A cysteine near the end of a helix marked one rim of the binding site on this Vibrio NYN domain-containing protein. Beside it ran a greasy groove between that helix and a β-strand, with acidic side chains toward the far end.

Target sequence: MDSTLNFAVLVDGENAQPSKYQDILREVSQKGNIASKWVYADWTNPTHKSWKDIMLETSSAPKQQFHHCKDAADHALIMDAIELICTSDKINAMCIVSSDGGFAGLAQRN

Starting binder, an 87-residue miniprotein: PPSIEQTVLAAASQPGYRTEAVRRRRGGNVFLLLRFRPDPDFDREQAARARRAFLENLALFAAGGVVERDPDGRFRVVPADEFRFRQ

Folding the sequences together gives this model.
């Protein structure tokens, strides 16, 4: 039985706030190893400037997503989460970060 | 319409996996912690079948399918035009 947790951290950068993100990472790192830290946003939008410093400090990677896709939900975070659950041999845990509003409507915004 | 939480939990709760989830809050952030592992009661062939079912659910989700909870308590993704019987 494998007792070591290997986390993928997937952050909804459109809804999550950079404040307290390092506290979330600290909590996750107490539970297991963090294999990846991805922050999803439309990085062509300059309003996400506050995430830039935090991603550098935490070695988190930017992942591009586009909010304007209609009908077929092309939400990069959701697709990556499902792919990791279904295909990864090394990832056995996940931390998804957003907000109350983000969790309530993120998957169905067209 | 399913939330991120419902969609990920459906994908993670397929046969062949044991899944635990907890929701936490830090300031204005909400985060979901998931642990998922292969069910030790499934052999390799059963695990392969369960993984293929996950991939089929991914295809349905990408095509606009909806998350449904079956009578056994498992989550699955169904085409939107079949969803009406769950509600």
């Amino acid at each position: 039985m494998d007792s070591t947790l290997n986390f993928a951290v997937l952050v909804d950068g459109e809804n999550a706030q950079p404040s307290k993100y390092q506290d979330i990472l600290r909590e996750v790192s107490q539970k297991g190893n963090i294999a990846s830290k991805w922050v999803y946003a439309d990085w062509t939008n300059p309003t996400h400037k506050s995430w830039k410093d935090i991603m550098l400090e935490t070695s988190s990677a930017p992942k591009q997503q586009f909010h304007h896709c209609k009908d077929a939900a092309d939400h990069a975070l959701i697709m990556d989460a499902i792919e990791l659950i279904c295909t990864s041999d090394k990832i056995n845990a996940m931390c998804i970060v957003s907000s109350d509003g983000g969790f309530a409507g993120l998957a169905q915004r067209n | 319409p399913p939330s991120i939480e419902q969609t990920v939990l459906a994908a993670a709760s397929q046969p062949g996996y044991r899944t635990e989830a907890v929701r936490r809050r830090r300031g204005g952030n909400v985060f979901l912690l998931l642990r998922f592992r292969p069910d030790p009661d499934f052999d390799r062939e059963q695990a392969a079948r369960a993984r293929r079912a996950f991939l089929e659910n991914l295809a349905l989700f990408a095509a606009g399918g909806v998350v449904e909870r079956d009578p056994d308590g498992r989550f699955r993704v169904v085409p939107a035009d079949e969803f009406r019987f769950r509600q």

All the structures and outcomes here were computed, not measured, so every statement about binding is a prediction.

The binder's second strand paired with the target's backbone at Asn92, Met94, Ile96 and Ser98, while its first two helices covered target Ile78, Ile82 and Ile85. Each design was made from, and compared with, the best design so far. Below, replaced residues are always the binder's, and the partners they touched are the target's.

The first design combined Phe36→Val and Arg51→Asn. Phe36 had ended the paired strand against Ile85, Ile91, Asn92, Ala93 and Met94, and Arg51, on the second helix, had hydrogen-bonded to the Cys86 backbone. It ranked worse, and no reliable pose emerged. Valine probably underfilled the ring's space, though asparagine's shorter reach may also have mattered.

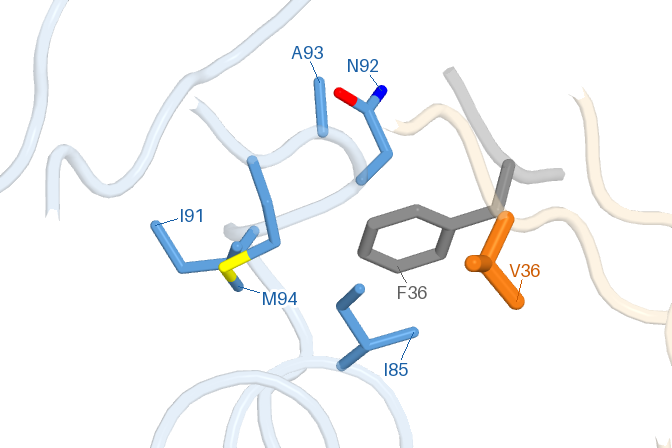
Phe36→Val near target Ile85, Ile91 and Met94, with the old side chain gray, the new one orange and target residues blue. Here and below, any dashes link polar atoms that lie close in one sampled model; only those that persist from model to model count as bonds in the text.

Val30→Ile and Phe31→Tyr enlarged neighbours on the paired strand. Val30 had touched Ser99, Asp100 and Phe103, and Phe31 had faced Ile24, Glu27, Cys95 and Val97. The ranking hardly moved. Both kept their partners, and the tyrosine added a hydrogen bond to Glu27, perhaps worth little where water competes for it.

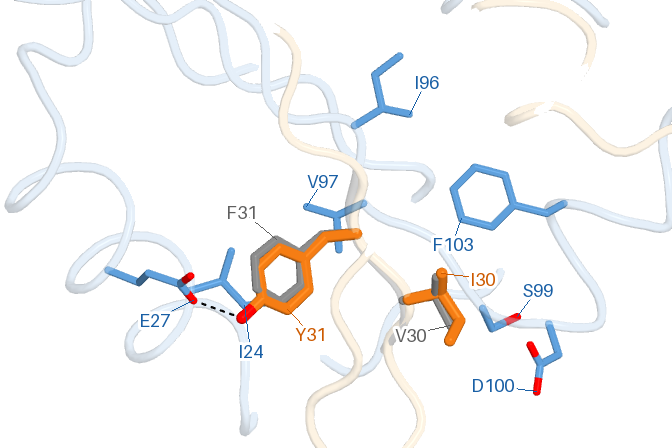
Val30→Ile and Phe31→Tyr among target Ile24, Glu27, Val97, Asp100 and Phe103.

Next came Ile4→Val, where the first helix met Ile78, Phe103 and Leu106, and Leu33→Met, where the strand met Lys31 and Cys95. The modelled interaction was essentially unchanged. Valine retained the same partners and methionine traded Lys31 for Phe7, suggesting some latitude among hydrophobic side chains.

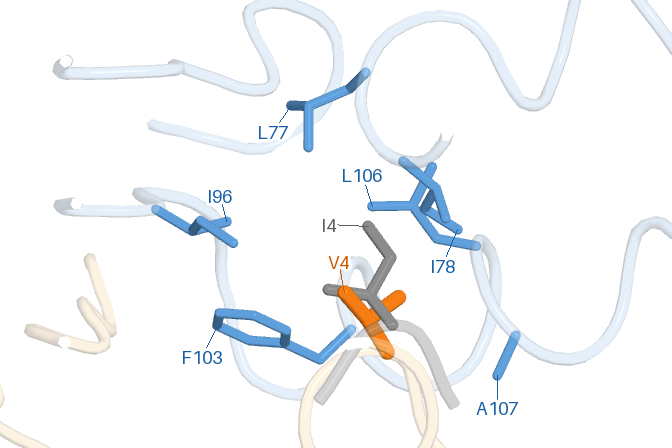
Ile4→Val beside target Ile78, Phe103 and Leu106.

Val8→Leu changed a first-helix residue resting on Ile96, and Arg24→His removed a first-strand salt bridge to Glu27, along with a positive charge close to Lys31. This design ranked worse and could not be placed confidently on the target. Either leucine's shape or the histidine could have been responsible.

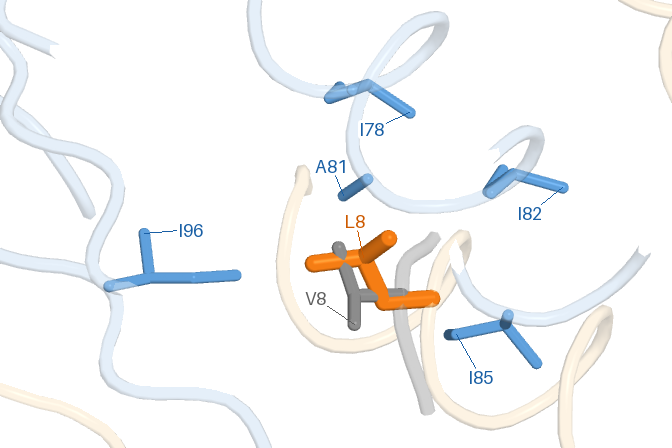
Val8→Leu with target Ala81, Ile85 and Ile96.

Asn29→Phe and Leu34→Tyr put rings on the paired strand. Asn29 had nestled among Ala16, Gln17, Ile24 and Val97, hydrogen-bonding to the backbone of Gln17 and Ser19, while Leu34 had lain on Met94. The modelled interaction became far weaker, without a dependable pose. Phenylalanine cannot make the amide's hydrogen bonds, and either ring may have been too bulky.

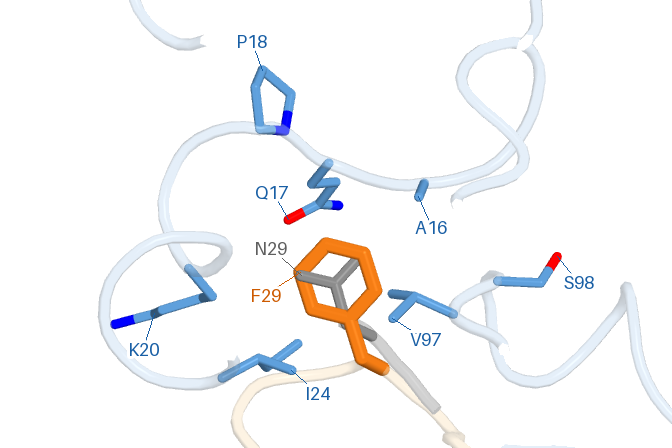
Asn29→Phe beside target Ala16, Gln17, Ile24 and Val97.

Val8→Ile and Pro15→Val both fell in the first helix, where Val8 had touched Ile96 and Pro15 had lacked a steady partner. The design ranked far better, and both were carried forward. Ile8 reached Ala81 as well as Ile96, Val15 settled on Cys86, and binder Tyr17 picked up Ile85. Fuller hydrophobic packing probably helped, as might freeing the helix of a proline, but the two contributions could not be separated.

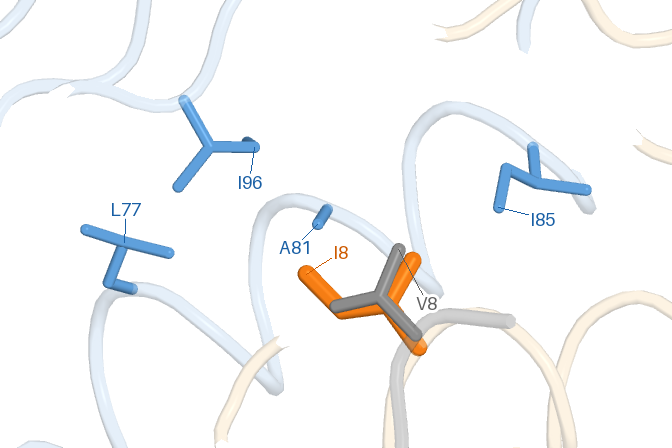
Val8→Ile with target Leu77, Ala81, Ile85 and Ile96.

Arg25→Ala, Arg35→Gln, Phe36→Arg and Arg51→Leu came together. The old arginines had met Asp100, Leu5 and Cys86 respectively, and Phe36 had covered Ile85 and Met94. The ranking was far worse, and the binder shifted. Ala25 moved onto Ile24, Gln35 stayed on Leu5 and Leu51 found Ile85. Arg36 left the hydrophobic patch to hydrogen-bond with the Ser88 and Ile91 backbone, and binder Ile8 lost Ile96. Polar bonds seemingly made a poor substitute for the lost packing.

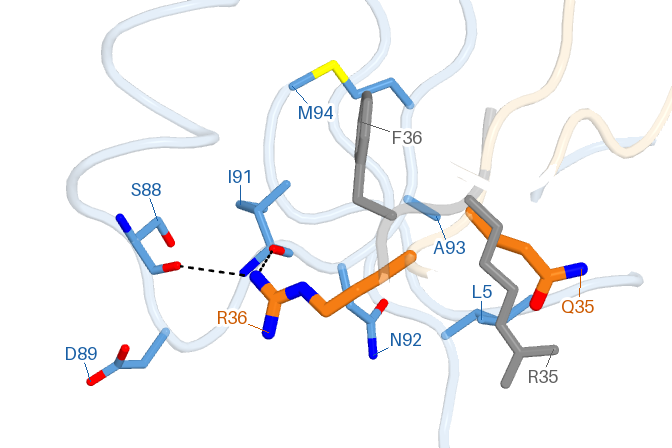
Phe36→Arg and Arg35→Gln near target Leu5, Ser88, Ile91 and Asn92.

Another design carried Ala12→Trp, Leu34→Thr, Val67→Glu and Phe83→Asn. Ala12 had grazed Ile85, Leu34 had rested on Met94, Val67 in the third strand had touched His75, and Phe83 had no regular partner. The modelled interaction got weaker. Trp12 spread over Ala81, Ile82, Ile85 and Met94, but Thr34 kept only its backbone pairing and Glu67 left His75. Polar groups at formerly greasy positions may have outweighed the tryptophan's added coverage.

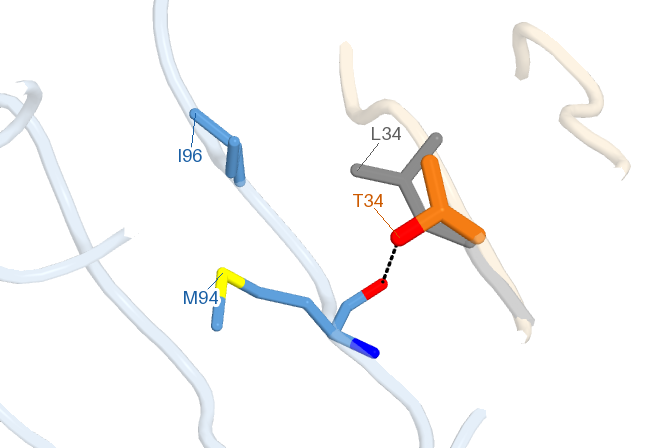
Leu34→Thr facing target Met94 and Ile96.

Glu5→Leu, Ala11→Ser and Val15→Lys altered first-helix residues that had brushed Phe103 and packed against Ile82 and Cys86 respectively, while Arg35→Glu reversed the charge over Leu5. Together they ranked worse. Leu5 and Ser11 of the binder had no steady partners, Glu35 kept its contact, and Lys15 reached Ile85 and Cys86, hydrogen-bonding to the former's backbone. Binder Ile8 also lost Ile96, so the helix may have sat less snugly.

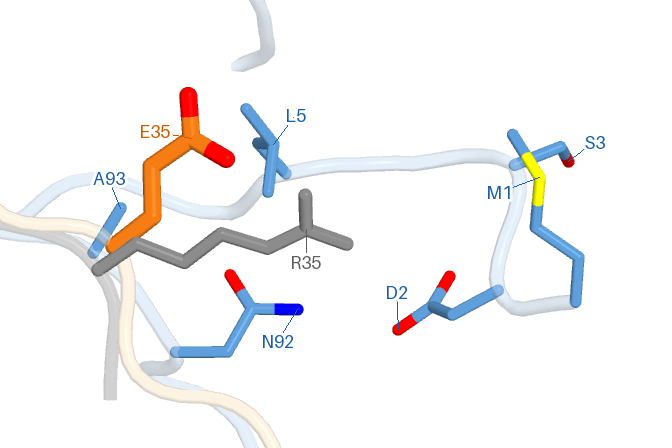
Arg35→Glu near target Asp2, Leu5 and Asn92.

Ile8→Phe and Val15→Ser revisited the residues lying on Ala81 and Ile96, and on Cys86. The modelled interaction was far weaker. Phe8 added Ile78 to its partners, whereas Ser15 scarcely reached Cys86. The ring may have been oversized for the groove, or the small polar serine may have left the rim uncovered.

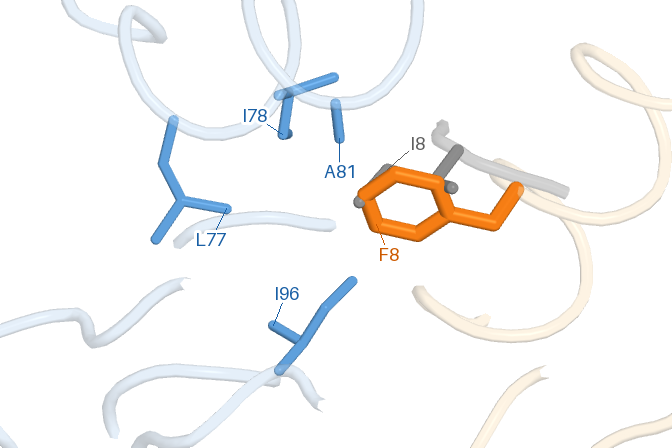
Ile8→Phe among target Leu77, Ile78, Ala81 and Ile96.

With Arg24→Tyr and Leu34→Ile, the residues salt-bridged to Glu27 and packed on Met94 were exchanged. The design ranked about level. Tyr24 only skimmed Lys31, and Ile34 kept the backbone pairing without the side-chain contact. The salt bridge looked dispensable, perhaps because nearby Lys31 had offset its benefit.

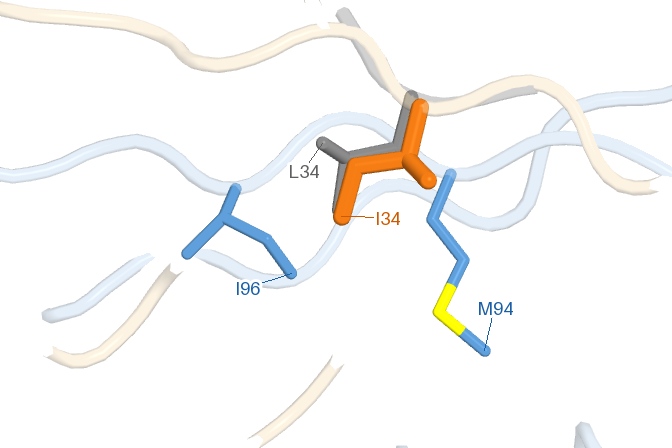
Leu34→Ile opposite target Met94 and Ile96.

Val30→Arg put a charge where valine had touched Ser99, Asp100 and Phe103, and Arg69→Gln changed a third-strand residue just within reach of His75. Little changed in the ranking. Arg30 preserved the packing and backbone pairing and added a salt bridge to Asp100, while Gln69 remained marginal. The cost of desolvating the charges may have cancelled their attraction.

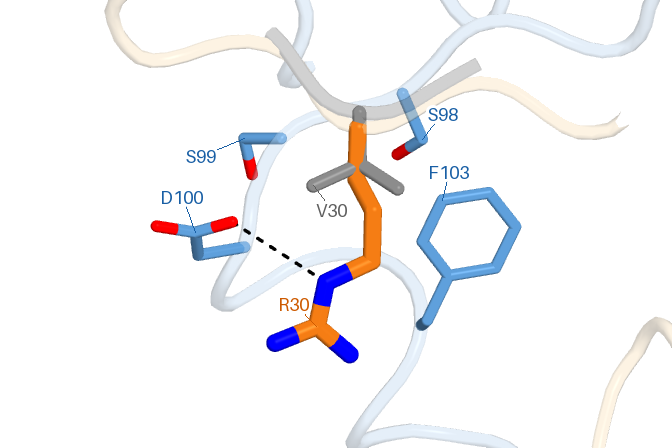
Val30→Arg with target Ser98, Ser99, Asp100 and Phe103.

Leu55→Gln affected a second-helix contact with Thr87, and Phe83→Leu a third-helix residue off the interface. The modelled interaction stayed much the same. Gln55 only brushed Thr87 and Leu83 found no partner, as might be expected of peripheral positions.

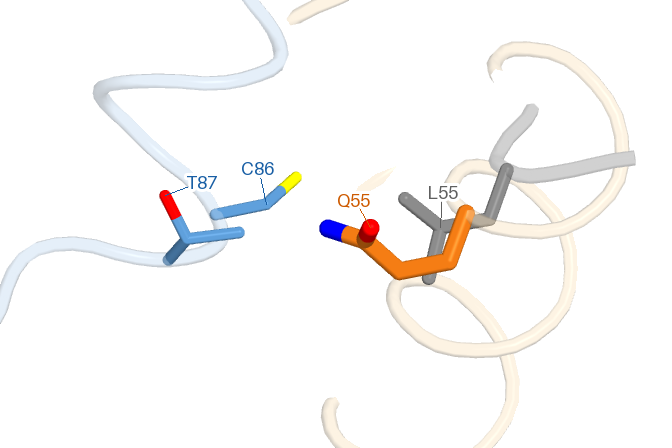
Leu55→Gln beside target Cys86 and Thr87.

Ala11→Gln lengthened a side chain on Ile82, and Arg25→Phe removed a salt bridge to Asp100. The design ranked neither better nor worse. Gln11 still lay against Ile82, presumably through its methylenes, and Phe25 made no lasting contact. This salt bridge, too, appeared to contribute little.

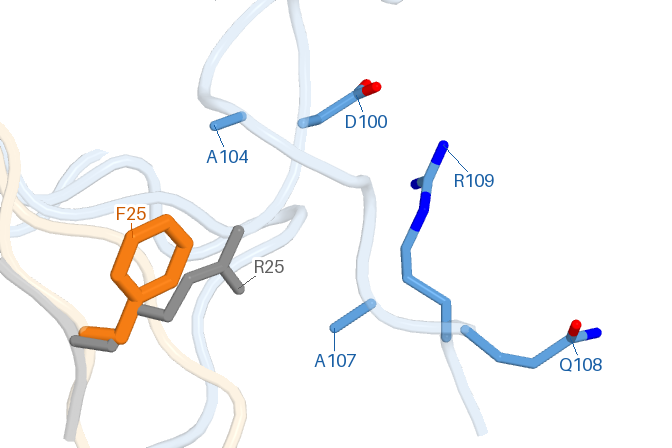
Arg25→Phe near target Asp100, Ala104 and Gln108.

Ala12→Lys came with Phe61→Leu. The alanine had lightly touched Ile85, and the second-helix ring had covered His75 and Met79. The modelled interaction got far weaker. Lys12 packed on Ile85 and hydrogen-bonded to its backbone, but Leu61 lost hold of the target. Losing the aromatic cover was a plausible cause, as was bringing a charge into the groove.

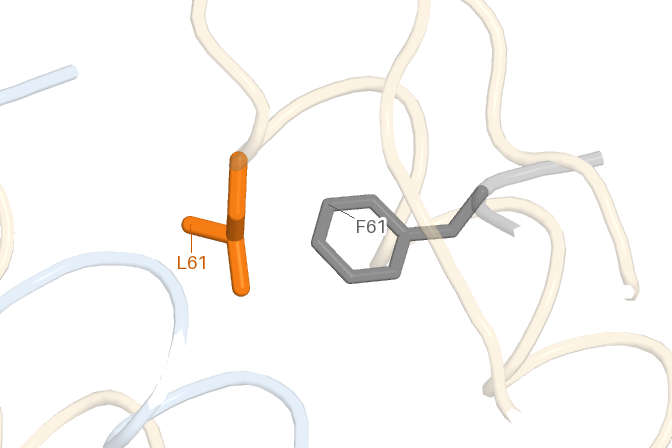
Phe61→Leu, with the old binder superimposed on the new pose and no target residue near enough to draw.

Gly28→Ala, Leu58→Val, Phe75→Leu and Ala80→Leu were scattered through the fold. Loop residue Gly28 had skirted Gln17, Ser98 and Ser99, Leu58 had met Met79 and Glu83, Phe75 in the fourth strand had touched Ile82, and Ala80 had no steady partner. The design ranked better and became the best design so far. Ala28 remained marginal, Val58 kept only Met79, and neither new leucine engaged the target. The contacts did not explain the gain.

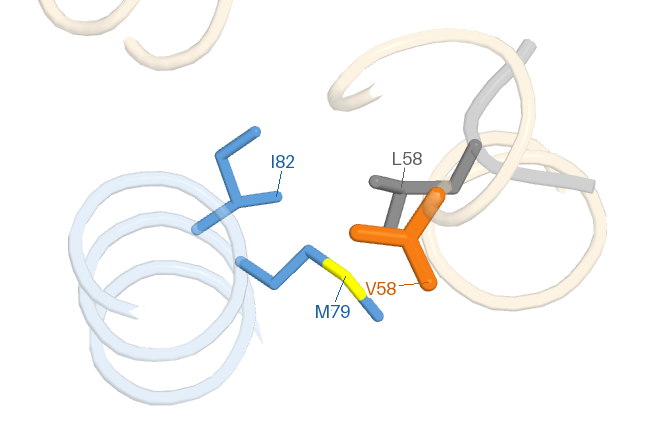
Leu58→Val near target Met79 and Ile82, with the old binder superimposed on the new pose.

Leu34→Val shortened the side chain on Met94, and Phe54→His changed a second-helix ring in loose touch with Ile82 and Cys86. The modelled interaction got stronger, and both were kept. Val34 retained just the backbone pairing, while His54 packed against Ile82 and Cys86. Binder Ala12 closed on Ile85, and binder Arg51 hydrogen-bonded to the Cys86 backbone. Smaller side chains may have let the helices settle closer, and valine is well suited to strands.

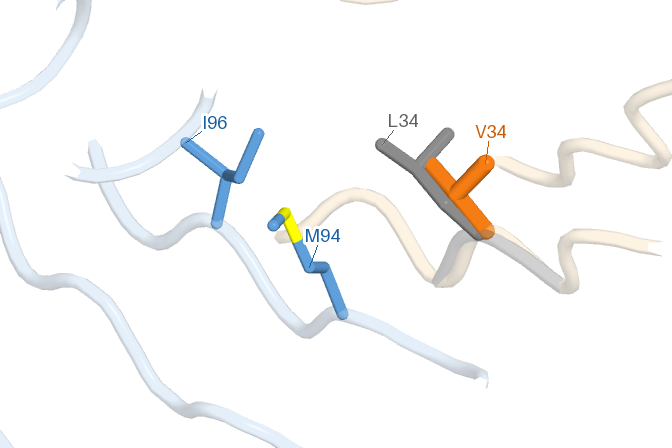
Leu34→Val across from target Met94 and Ile96.

That design was the best overall, ranking far better than the start with a confidently predicted interface. It carried Val8→Ile, Pro15→Val, Gly28→Ala, Leu34→Val, Phe54→His, Leu58→Val, Phe75→Leu and Ala80→Leu.

Final sequence: PPSIEQTILAAASQVGYRTEAVRRRRGANVFLLVRFRPDPDFDREQAARARRAHLENVALFAAGGVVERDPDGRLRVVPLDEFRFRQ

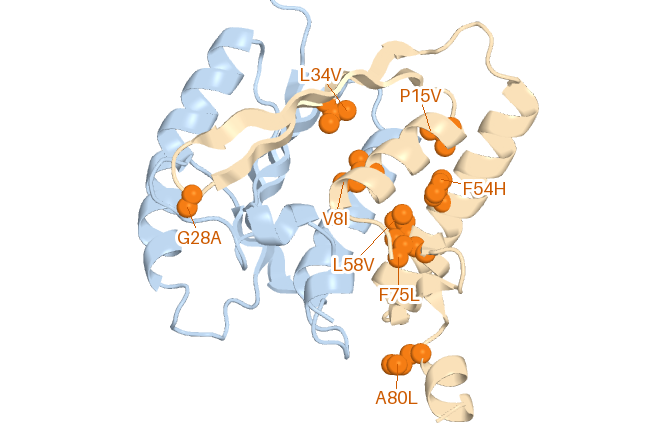
The final complex, with the target pale blue, the binder pale orange and side chains that differ from the start as orange spheres.

The predictions favored a binder strand paired from target Asn92 to Ser98, flanked by closely fitted hydrophobic packing. Along that strand, they favored Asn29 for the target's backbone at Gln17 and Ser19, an aromatic residue at 31, a compact hydrophobic one at 34, and Phe36 against target Ile85 and Met94. On the binder's helices, they favored Ile8 over target Ala81 and Ile96, Val15, a small residue at 12, His54 and Arg51 by target Cys86, and Phe61 over target His75 and Met79.

Since replacements always came in groups, these preferences remained inferences. The ones to avoid, going by the designs that ranked worse, were leucine or phenylalanine at binder position 8, bulk at 12, polar residues at 15, a ring at 29, tyrosine or threonine at 34, and loss of the ring at 36 or 61. Adding or removing individual polar bonds to target Glu27 and Asp100 made little predicted difference when the strand pairing and the packing in the groove held.